Interviewer: The site on this YolD-like protein from Oceanobacillus mixes exposed hydrophobic side chains with charged ones. How does a nanobody cover the greasy surface without stranding those charges away from water?

The target is: MNIGVQEERNTKEKTMLNERQRKQNCFQLIIAHKDNLLIEVKCYQDCHVHHIKGYIDSINYQDEHIAIVDKLGQKDFTIIKFNDVMDVFIL

The starting nanobody is: EVQLVESGGGLVQPGRSLTLSCAASGFTVSDYIMGWYRQAPGKQRELVAAIYDDLTAYADSVKGRFTISRDNAKNSIYLQMNSLRPEDTALYYCAAVRWDGSQKYWGQGTQVTVSS

Backbone model:
């Protein structure tokens, strides 16, 4: 679990991504999950931009979300919907 | 039999460039997620770059400096490393992974040393 959720102003930021960025984010999430890599996800939730650092516990394609934990094997998940993902950084 | 053979490592000065090559046999590189990983002494092995189809992924620390590529005709992948830094010093491995994660193959590695 990322300790610090950085909130930006209450200004709604349009999170429309082009197809290329969406495909790139998906590929990075898949690789990070397969290799248990530490990542940082920039996402838009509740009218705020958040940066969440951690490991991917699961990718749920039916419910269209990922579960992120700050340490592998823990059950304290942060859920991020696919459509809320703006960018992914492999650390 | 599956083999991955890396080459192109060496000793270079900071700011210079190197190209690593990985020749694969026993499978077709376009059917796999191909990647470069590196391991510095005393550290965990980390992803450097990966390629599958028209998609690439990079560790944040190498974005903009390193480029992964694939040559299907030579059944090989490459890593172009520009603006090398001492922190890039490591043993670099080529790897091949199936989408389902059932098979992972590793090369023996090629040493890259960036030092003045």
């Amino acid at each position: 679990m990322n300790i610090g959720v950085q909130e930006e102003r209450n200004t709604k930021e349009k999170t429309m991504l082009n197809e290329r960025q969406r495909k790139q984010n998906c590929f990075q999430l898949i690789i990070a999950h397969k290799d248990n890599l530490l990542i940082e996800v920039k996402c838009y939730q509740d009218c705020h931009v958040h940066h969440i650092k951690g490991y991917i516990d699961s990718i749920n394609y039916q419910d269209e979300h990922i579960a992120i934990v700050d340490k592998l094997g823990q059950k304290d998940f942060t859920i991020i919907k696919f459509n809320d993902v703006m960018d992914v950084f492999i650390l | 039999e599956v083999q991955l053979v890396e080459s192109g490592g060496g000793l270079v000065q900071p700011g210079r460039s190197l190209t690593l090559s990985c020749a694969a046999s026993g499978f077709t590189v376009s059917d796999y997620i191909m990647g470069w990983y590196r391991q510095a002494p005393g550290k965990q092995r980390e992803l450097v770059a990966a390629i599958y189809d028209d998609l690439t992924a990079y560790a944040d620390s190498v974005k903009g400096r390193f480029t992964i590529s694939r040559d299907n005709a030579k059944n090989s992948i490459y890593l172009q490393m520009n603006s090398l830094r001492p922190e890039d010093t490591a043993l670099y491995y080529c790897a091949a992974v199936r989408w389902d994660g059932s098979q992972k193959y590793w090369g023996q590695g090629t040493q890259v040393t960036v030092s003045s």

Designer: In the starting model, binder A50, Y52, L55, A57 and W99 surround target F27, while binder D54 and K104 pair with target K23 and D35. Numbering is sequential along each chain, not by antibody convention. All structures and binding effects here are computed predictions, not measurements.

Interviewer: With that design as the template, what does L55→A do?

Designer: Predicted binding is weaker. Leucine lies against target K23 and F27, and alanine has less surface to offer them. The mutant cannot be placed reliably, though, so that explanation is tentative.

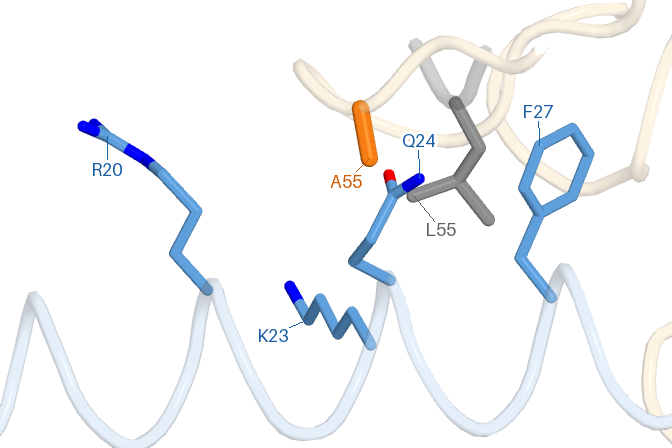
L55→A beside target R20, K23, Q24 and F27, with the old side chain gray, the new one orange and target residues blue. In every panel, a dashed line is a polar contact in that particular model; the text goes by what most predictions agree on, which may be fewer bonds.

Interviewer: And L55→A + W99→L?

Designer: Together they are predicted to be neutral, so the template stays. A55 keeps target F27 but loses K23. L99 only grazes target K34, giving up tryptophan's backbone hydrogen bond there and its contacts with F27 and I30. A new salt bridge from binder D53 to target K23 may compensate.

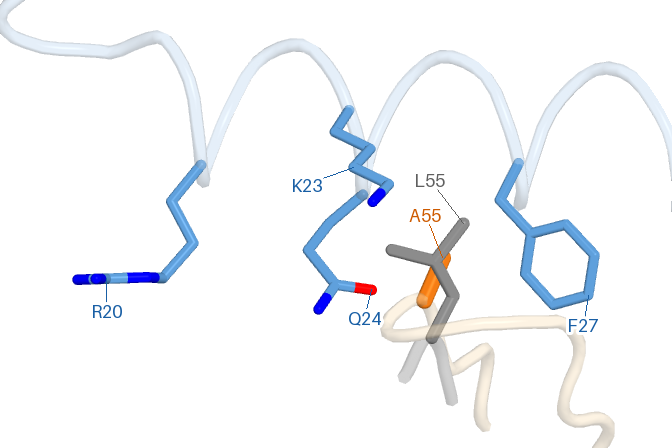
L55→A in the double mutant, with target R20, K23, Q24 and F27.

Interviewer: What about T56→I + V97→K?

Designer: This mutant is predicted to bind more tightly and becomes the template. Position 56 keeps its backbone hydrogen bond to target Q24. Where valine had no steady contact, K97 forms a salt bridge with target D35, while binder K104 loses its own. The new pairing may explain the gain, but neither mutation is tested alone.

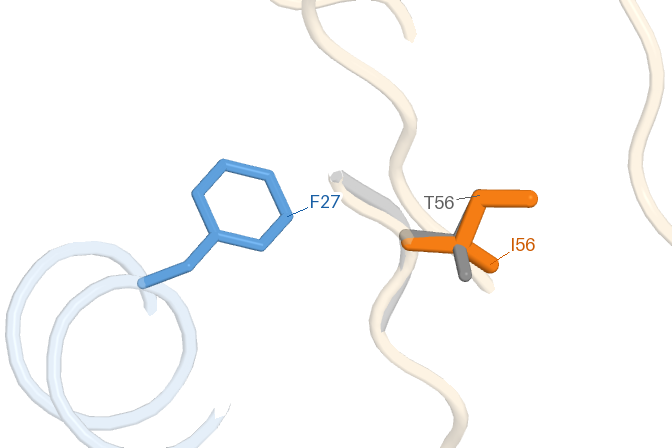
T56→I, shown with target F27.

Interviewer: What happens with W99→I?

Designer: Predicted binding is stronger, and I99 is carried forward. The ring's contacts with target F27 and I30 go, but the backbone hydrogen bond to K34 stays. Binder R98 and G101 gain backbone hydrogen bonds to that lysine, and binder I33 settles against it. The smaller side chain probably lets the CDR3 loop close around target K34.

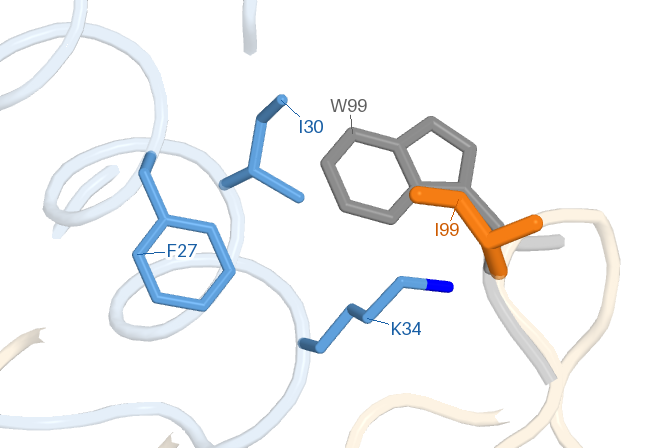
W99→I near target F27, I30 and K34.

Interviewer: How does A59→Q + K97→E fare?

Designer: It is predicted to bind better, and both mutations enter the template. Position 97 switches partners from target D35 to K34, resting against the lysine and forming a salt bridge, despite the like charge of D35 nearby. Plausibly, this complements a charge the loop already surrounds. Q59 brushes target I90, as alanine did, and also L91. Elsewhere, binder D54 gains a salt bridge and a backbone hydrogen bond with target R20.

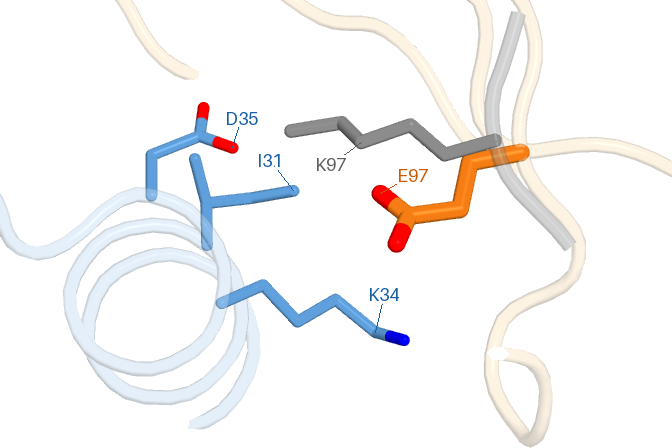
K97→E beside target I31, K34 and D35.

Interviewer: And I56→V + K104→H?

Designer: That mutant is expected to be a weaker binder and is dropped. V56 preserves the backbone bond to target Q24. In this template K104 again pairs with target D35, and histidine, shorter and mostly uncharged, loses that bridge. Binder I33, R98 and G101 also lose their hold on target K34. Position 104 seems the likelier cause, though it is not isolated.

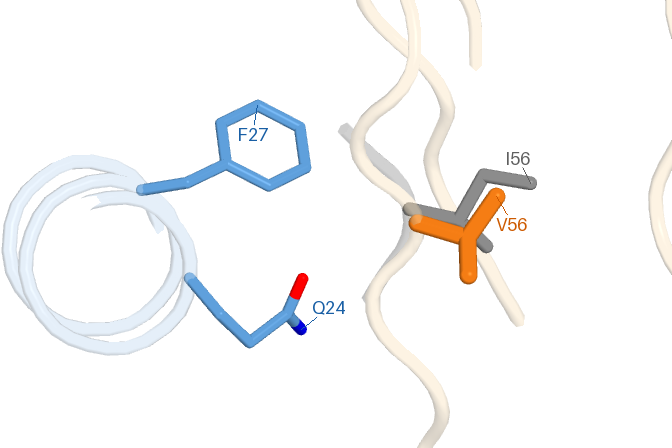
I56→V with target Q24 and F27.

Interviewer: What comes of Y52→F + Y58→L?

Designer: Predicted binding is about the same, so neither is kept. F52 meets target F27 as tyrosine does, suggesting the hydroxyl is dispensable. Position 58 stays peripheral, skimming target I90 and now Q28. Binder R98 loses its backbone bond to target K34 without evident cost.

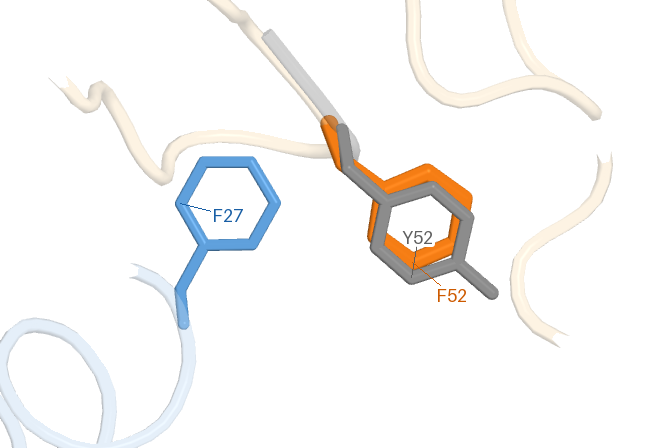
Y52→F next to target F27.

Interviewer: What does R98→G do?

Designer: It is predicted to be deleterious, and arginine stays. The backbone hydrogen bond to target K34 disappears, along with the contacts that binder I33 and G101 make there. Glycine could form the same bond, but its flexibility may loosen the loop.

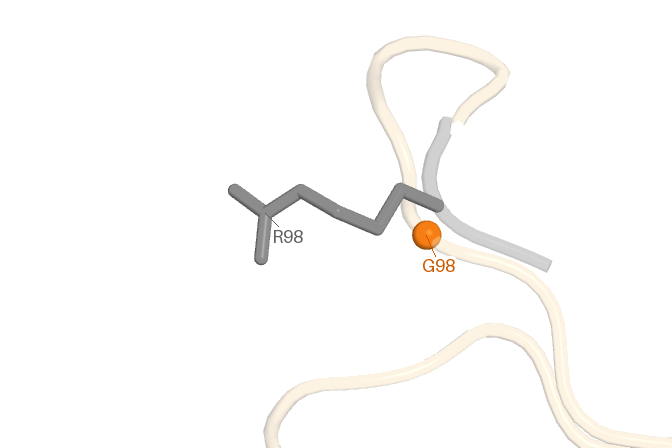
R98→G, with no target residue close enough to be drawn.

Interviewer: And A57→R?

Designer: Predicted binding is far weaker, so it is rejected. Alanine sits against target F27. Arginine reaches both F27 and I90, but the nanobody shifts: binder L47 leaves target L37 and I90, and binder I33 trades target K34 for I30. New contacts from binder D53 and I99 to target K23 and C26 do not make up for it. There appears to be too little room for arginine.

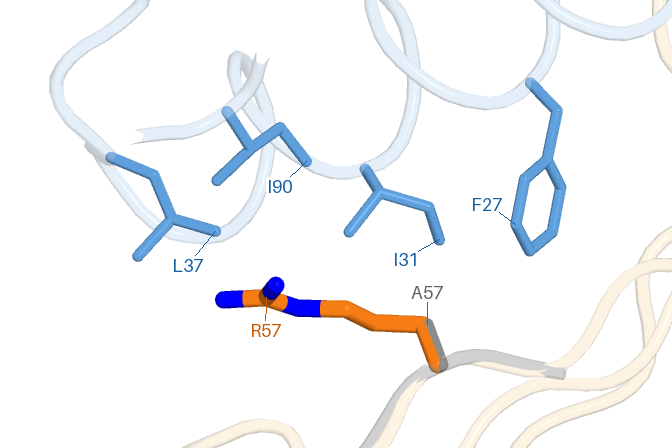
A57→R with target F27, I31, L37 and I90, the old binder laid onto the new pose.

Interviewer: What about restoring the original residues with I56→T + Q59→A?

Designer: The pair is predicted to be neutral, and the template keeps I56 and Q59. The backbone bond to target Q24 persists, and position 59 loses only a faint touch on target L91. This suggests that position 97 drove the gains of the earlier paired mutations.

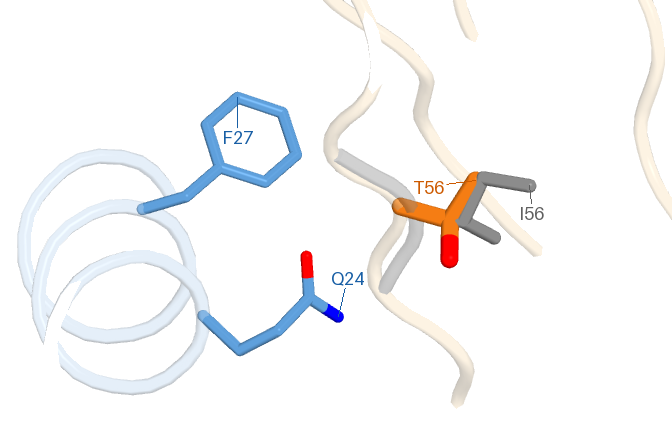
I56→T near target Q24 and F27.

Interviewer: How does L55→Y + A57→L turn out?

Designer: It is predicted to bind much more weakly and is discarded. Y55 adds target R20 and Q24 to leucine's contacts, and L57 reaches beyond target F27 to Q28 and I31. Yet binder A50 loses target F27, and binder L47 loses target I90. The added bulk may prop the surfaces apart.

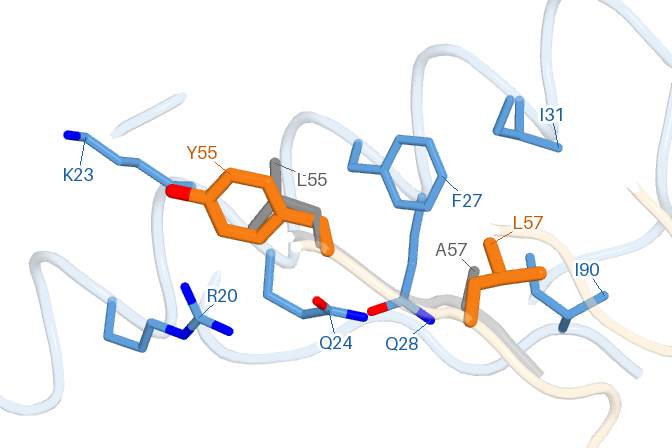
L55→Y + A57→L among target R20, K23, Q24, F27, Q28, I31 and I90.

Interviewer: And A50→I + L55→D?

Designer: This is expected to be a far weaker binder, so the template stands. Both positions still touch target F27, while I50 adds target I31 and D55 gains a salt bridge with target K23. However, binder I33 comes off target F27, binder Y37 loses its packing against target D35, and binder D54 loses its backbone bond to target R20. Crowding at 50 or a charge beside the aromatic ring could be responsible.

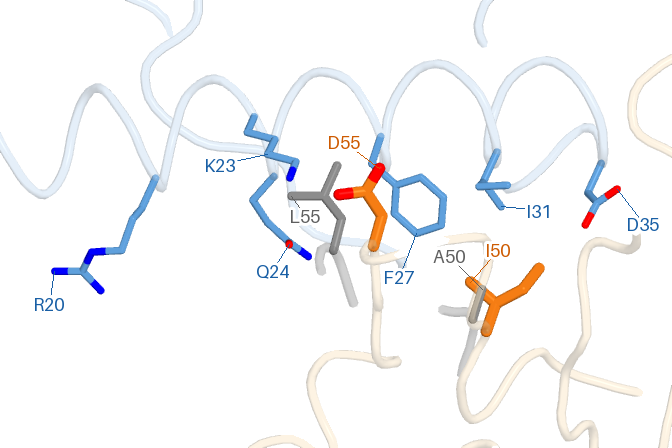
A50→I + L55→D with target R20, K23, Q24, F27, I31 and D35.

Interviewer: What is the effect of I99→P?

Designer: The mutant is predicted to bind worse and is set aside. In the current template, I99 contacts target I30 and makes a backbone hydrogen bond to K34. Proline holds neither, and binder I33, R98 and G101 lose their links to that lysine too. With no amide hydrogen and a constrained backbone, proline probably distorts the loop.

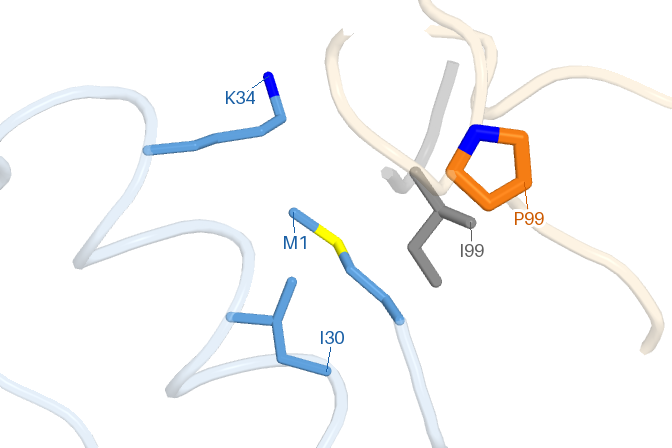
I99→P with target M1, I30 and K34.

Interviewer: And its neighbor, D100→I?

Designer: Predicted binding is essentially unchanged, and D100 remains. Either residue only grazes target K34, which may be why the charge matters little here.

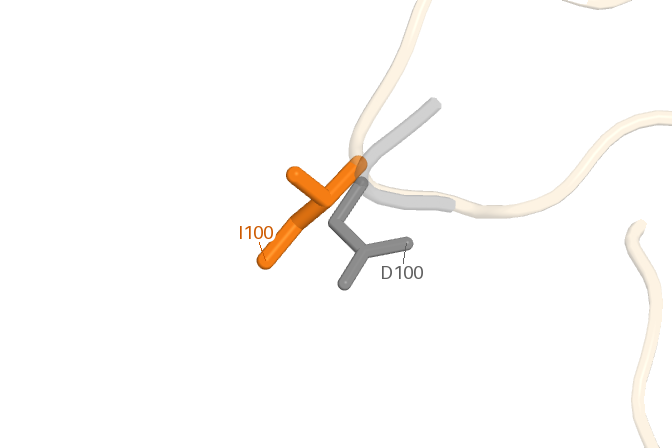
D100→I, with no target residue near enough to show.

Interviewer: What about I51→W + I56→Q?

Designer: It is predicted to bind about as well and is not adopted. Tryptophan, like isoleucine, hardly reaches target F27. Q56 keeps the backbone bond to target Q24, as does every residue tried there.

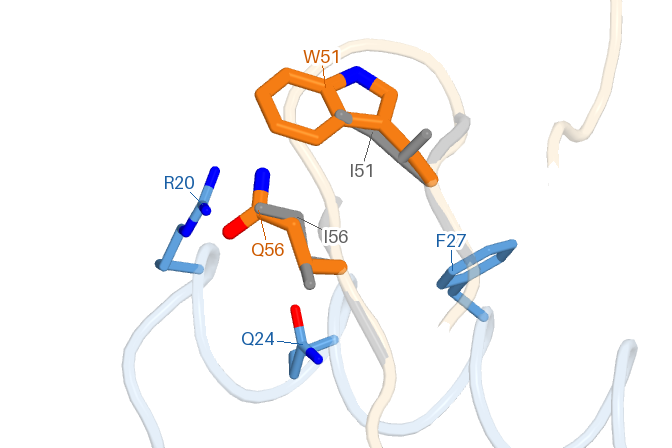
I51→W + I56→Q with target R20, Q24 and F27.

Interviewer: What does Y52→H do?

Designer: It is predicted to be neutral, so tyrosine stays. Histidine's ring still lies against target F27. Binder I33 loses target K34 and binder D54 loses its bonds to target R20, and the contacts do not explain why this costs so little.

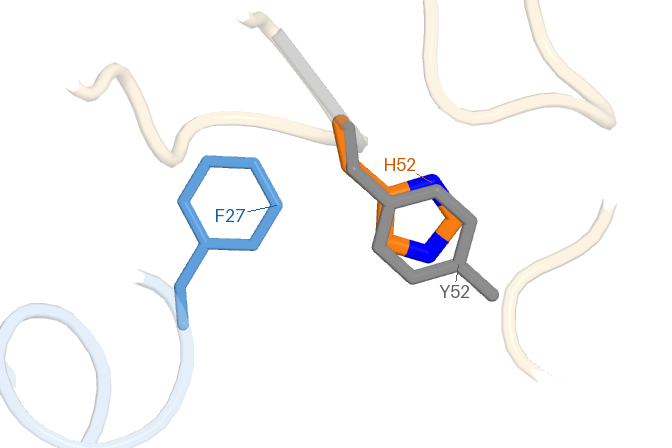
Y52→H beside target F27.

Interviewer: Which design comes out best overall?

Designer: The one carrying T56→I + A59→Q + V97→E + W99→I. It is predicted to bind far better than the start, with a confidently modelled interface.

Its sequence is: EVQLVESGGGLVQPGRSLTLSCAASGFTVSDYIMGWYRQAPGKQRELVAAIYDDLIAYQDSVKGRFTISRDNAKNSIYLQMNSLRPEDTALYYCAAERIDGSQKYWGQGTQVTVSS

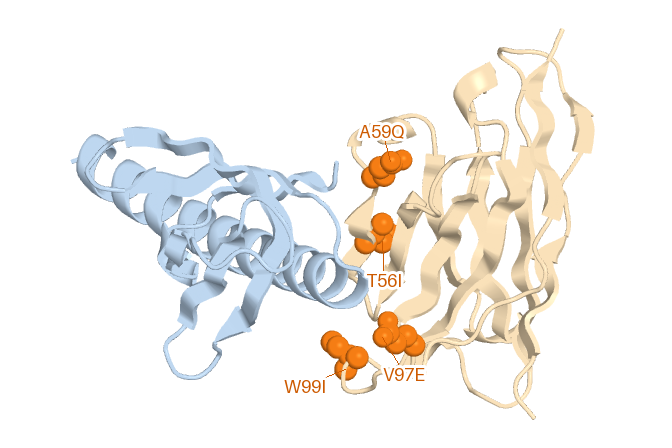
The whole final complex, with the target pale blue, the binder pale orange and side chains that differ from the start as orange spheres.

Interviewer: So what does this target want from a binder?

Designer: The predictions favor a close fit around target F27: alanines at binder 50 and 57, leucine at 55, and at 52 any of the rings tried. Around target K34, they favor glutamate at binder 97, isoleucine over tryptophan at 99, and hydrophobic support from I33, with the backbone of 98, 99 and 101 supplying hydrogen bonds. Binder Y37 and K104 give target D35 polar partners, binder D54 pairs with target R20, and binder L47 and D60 hold target I90 through packing and backbone bonding. Binder positions 51, 56, 58, 59 and 100 appear tolerant.

The predictions argue against bulk at 57, glycine at 98 and proline at 99. Less certainly, since these mutations come in pairs, they also disfavor enlarging 50, placing tyrosine or aspartate at 55, and giving up the positive charge at 104.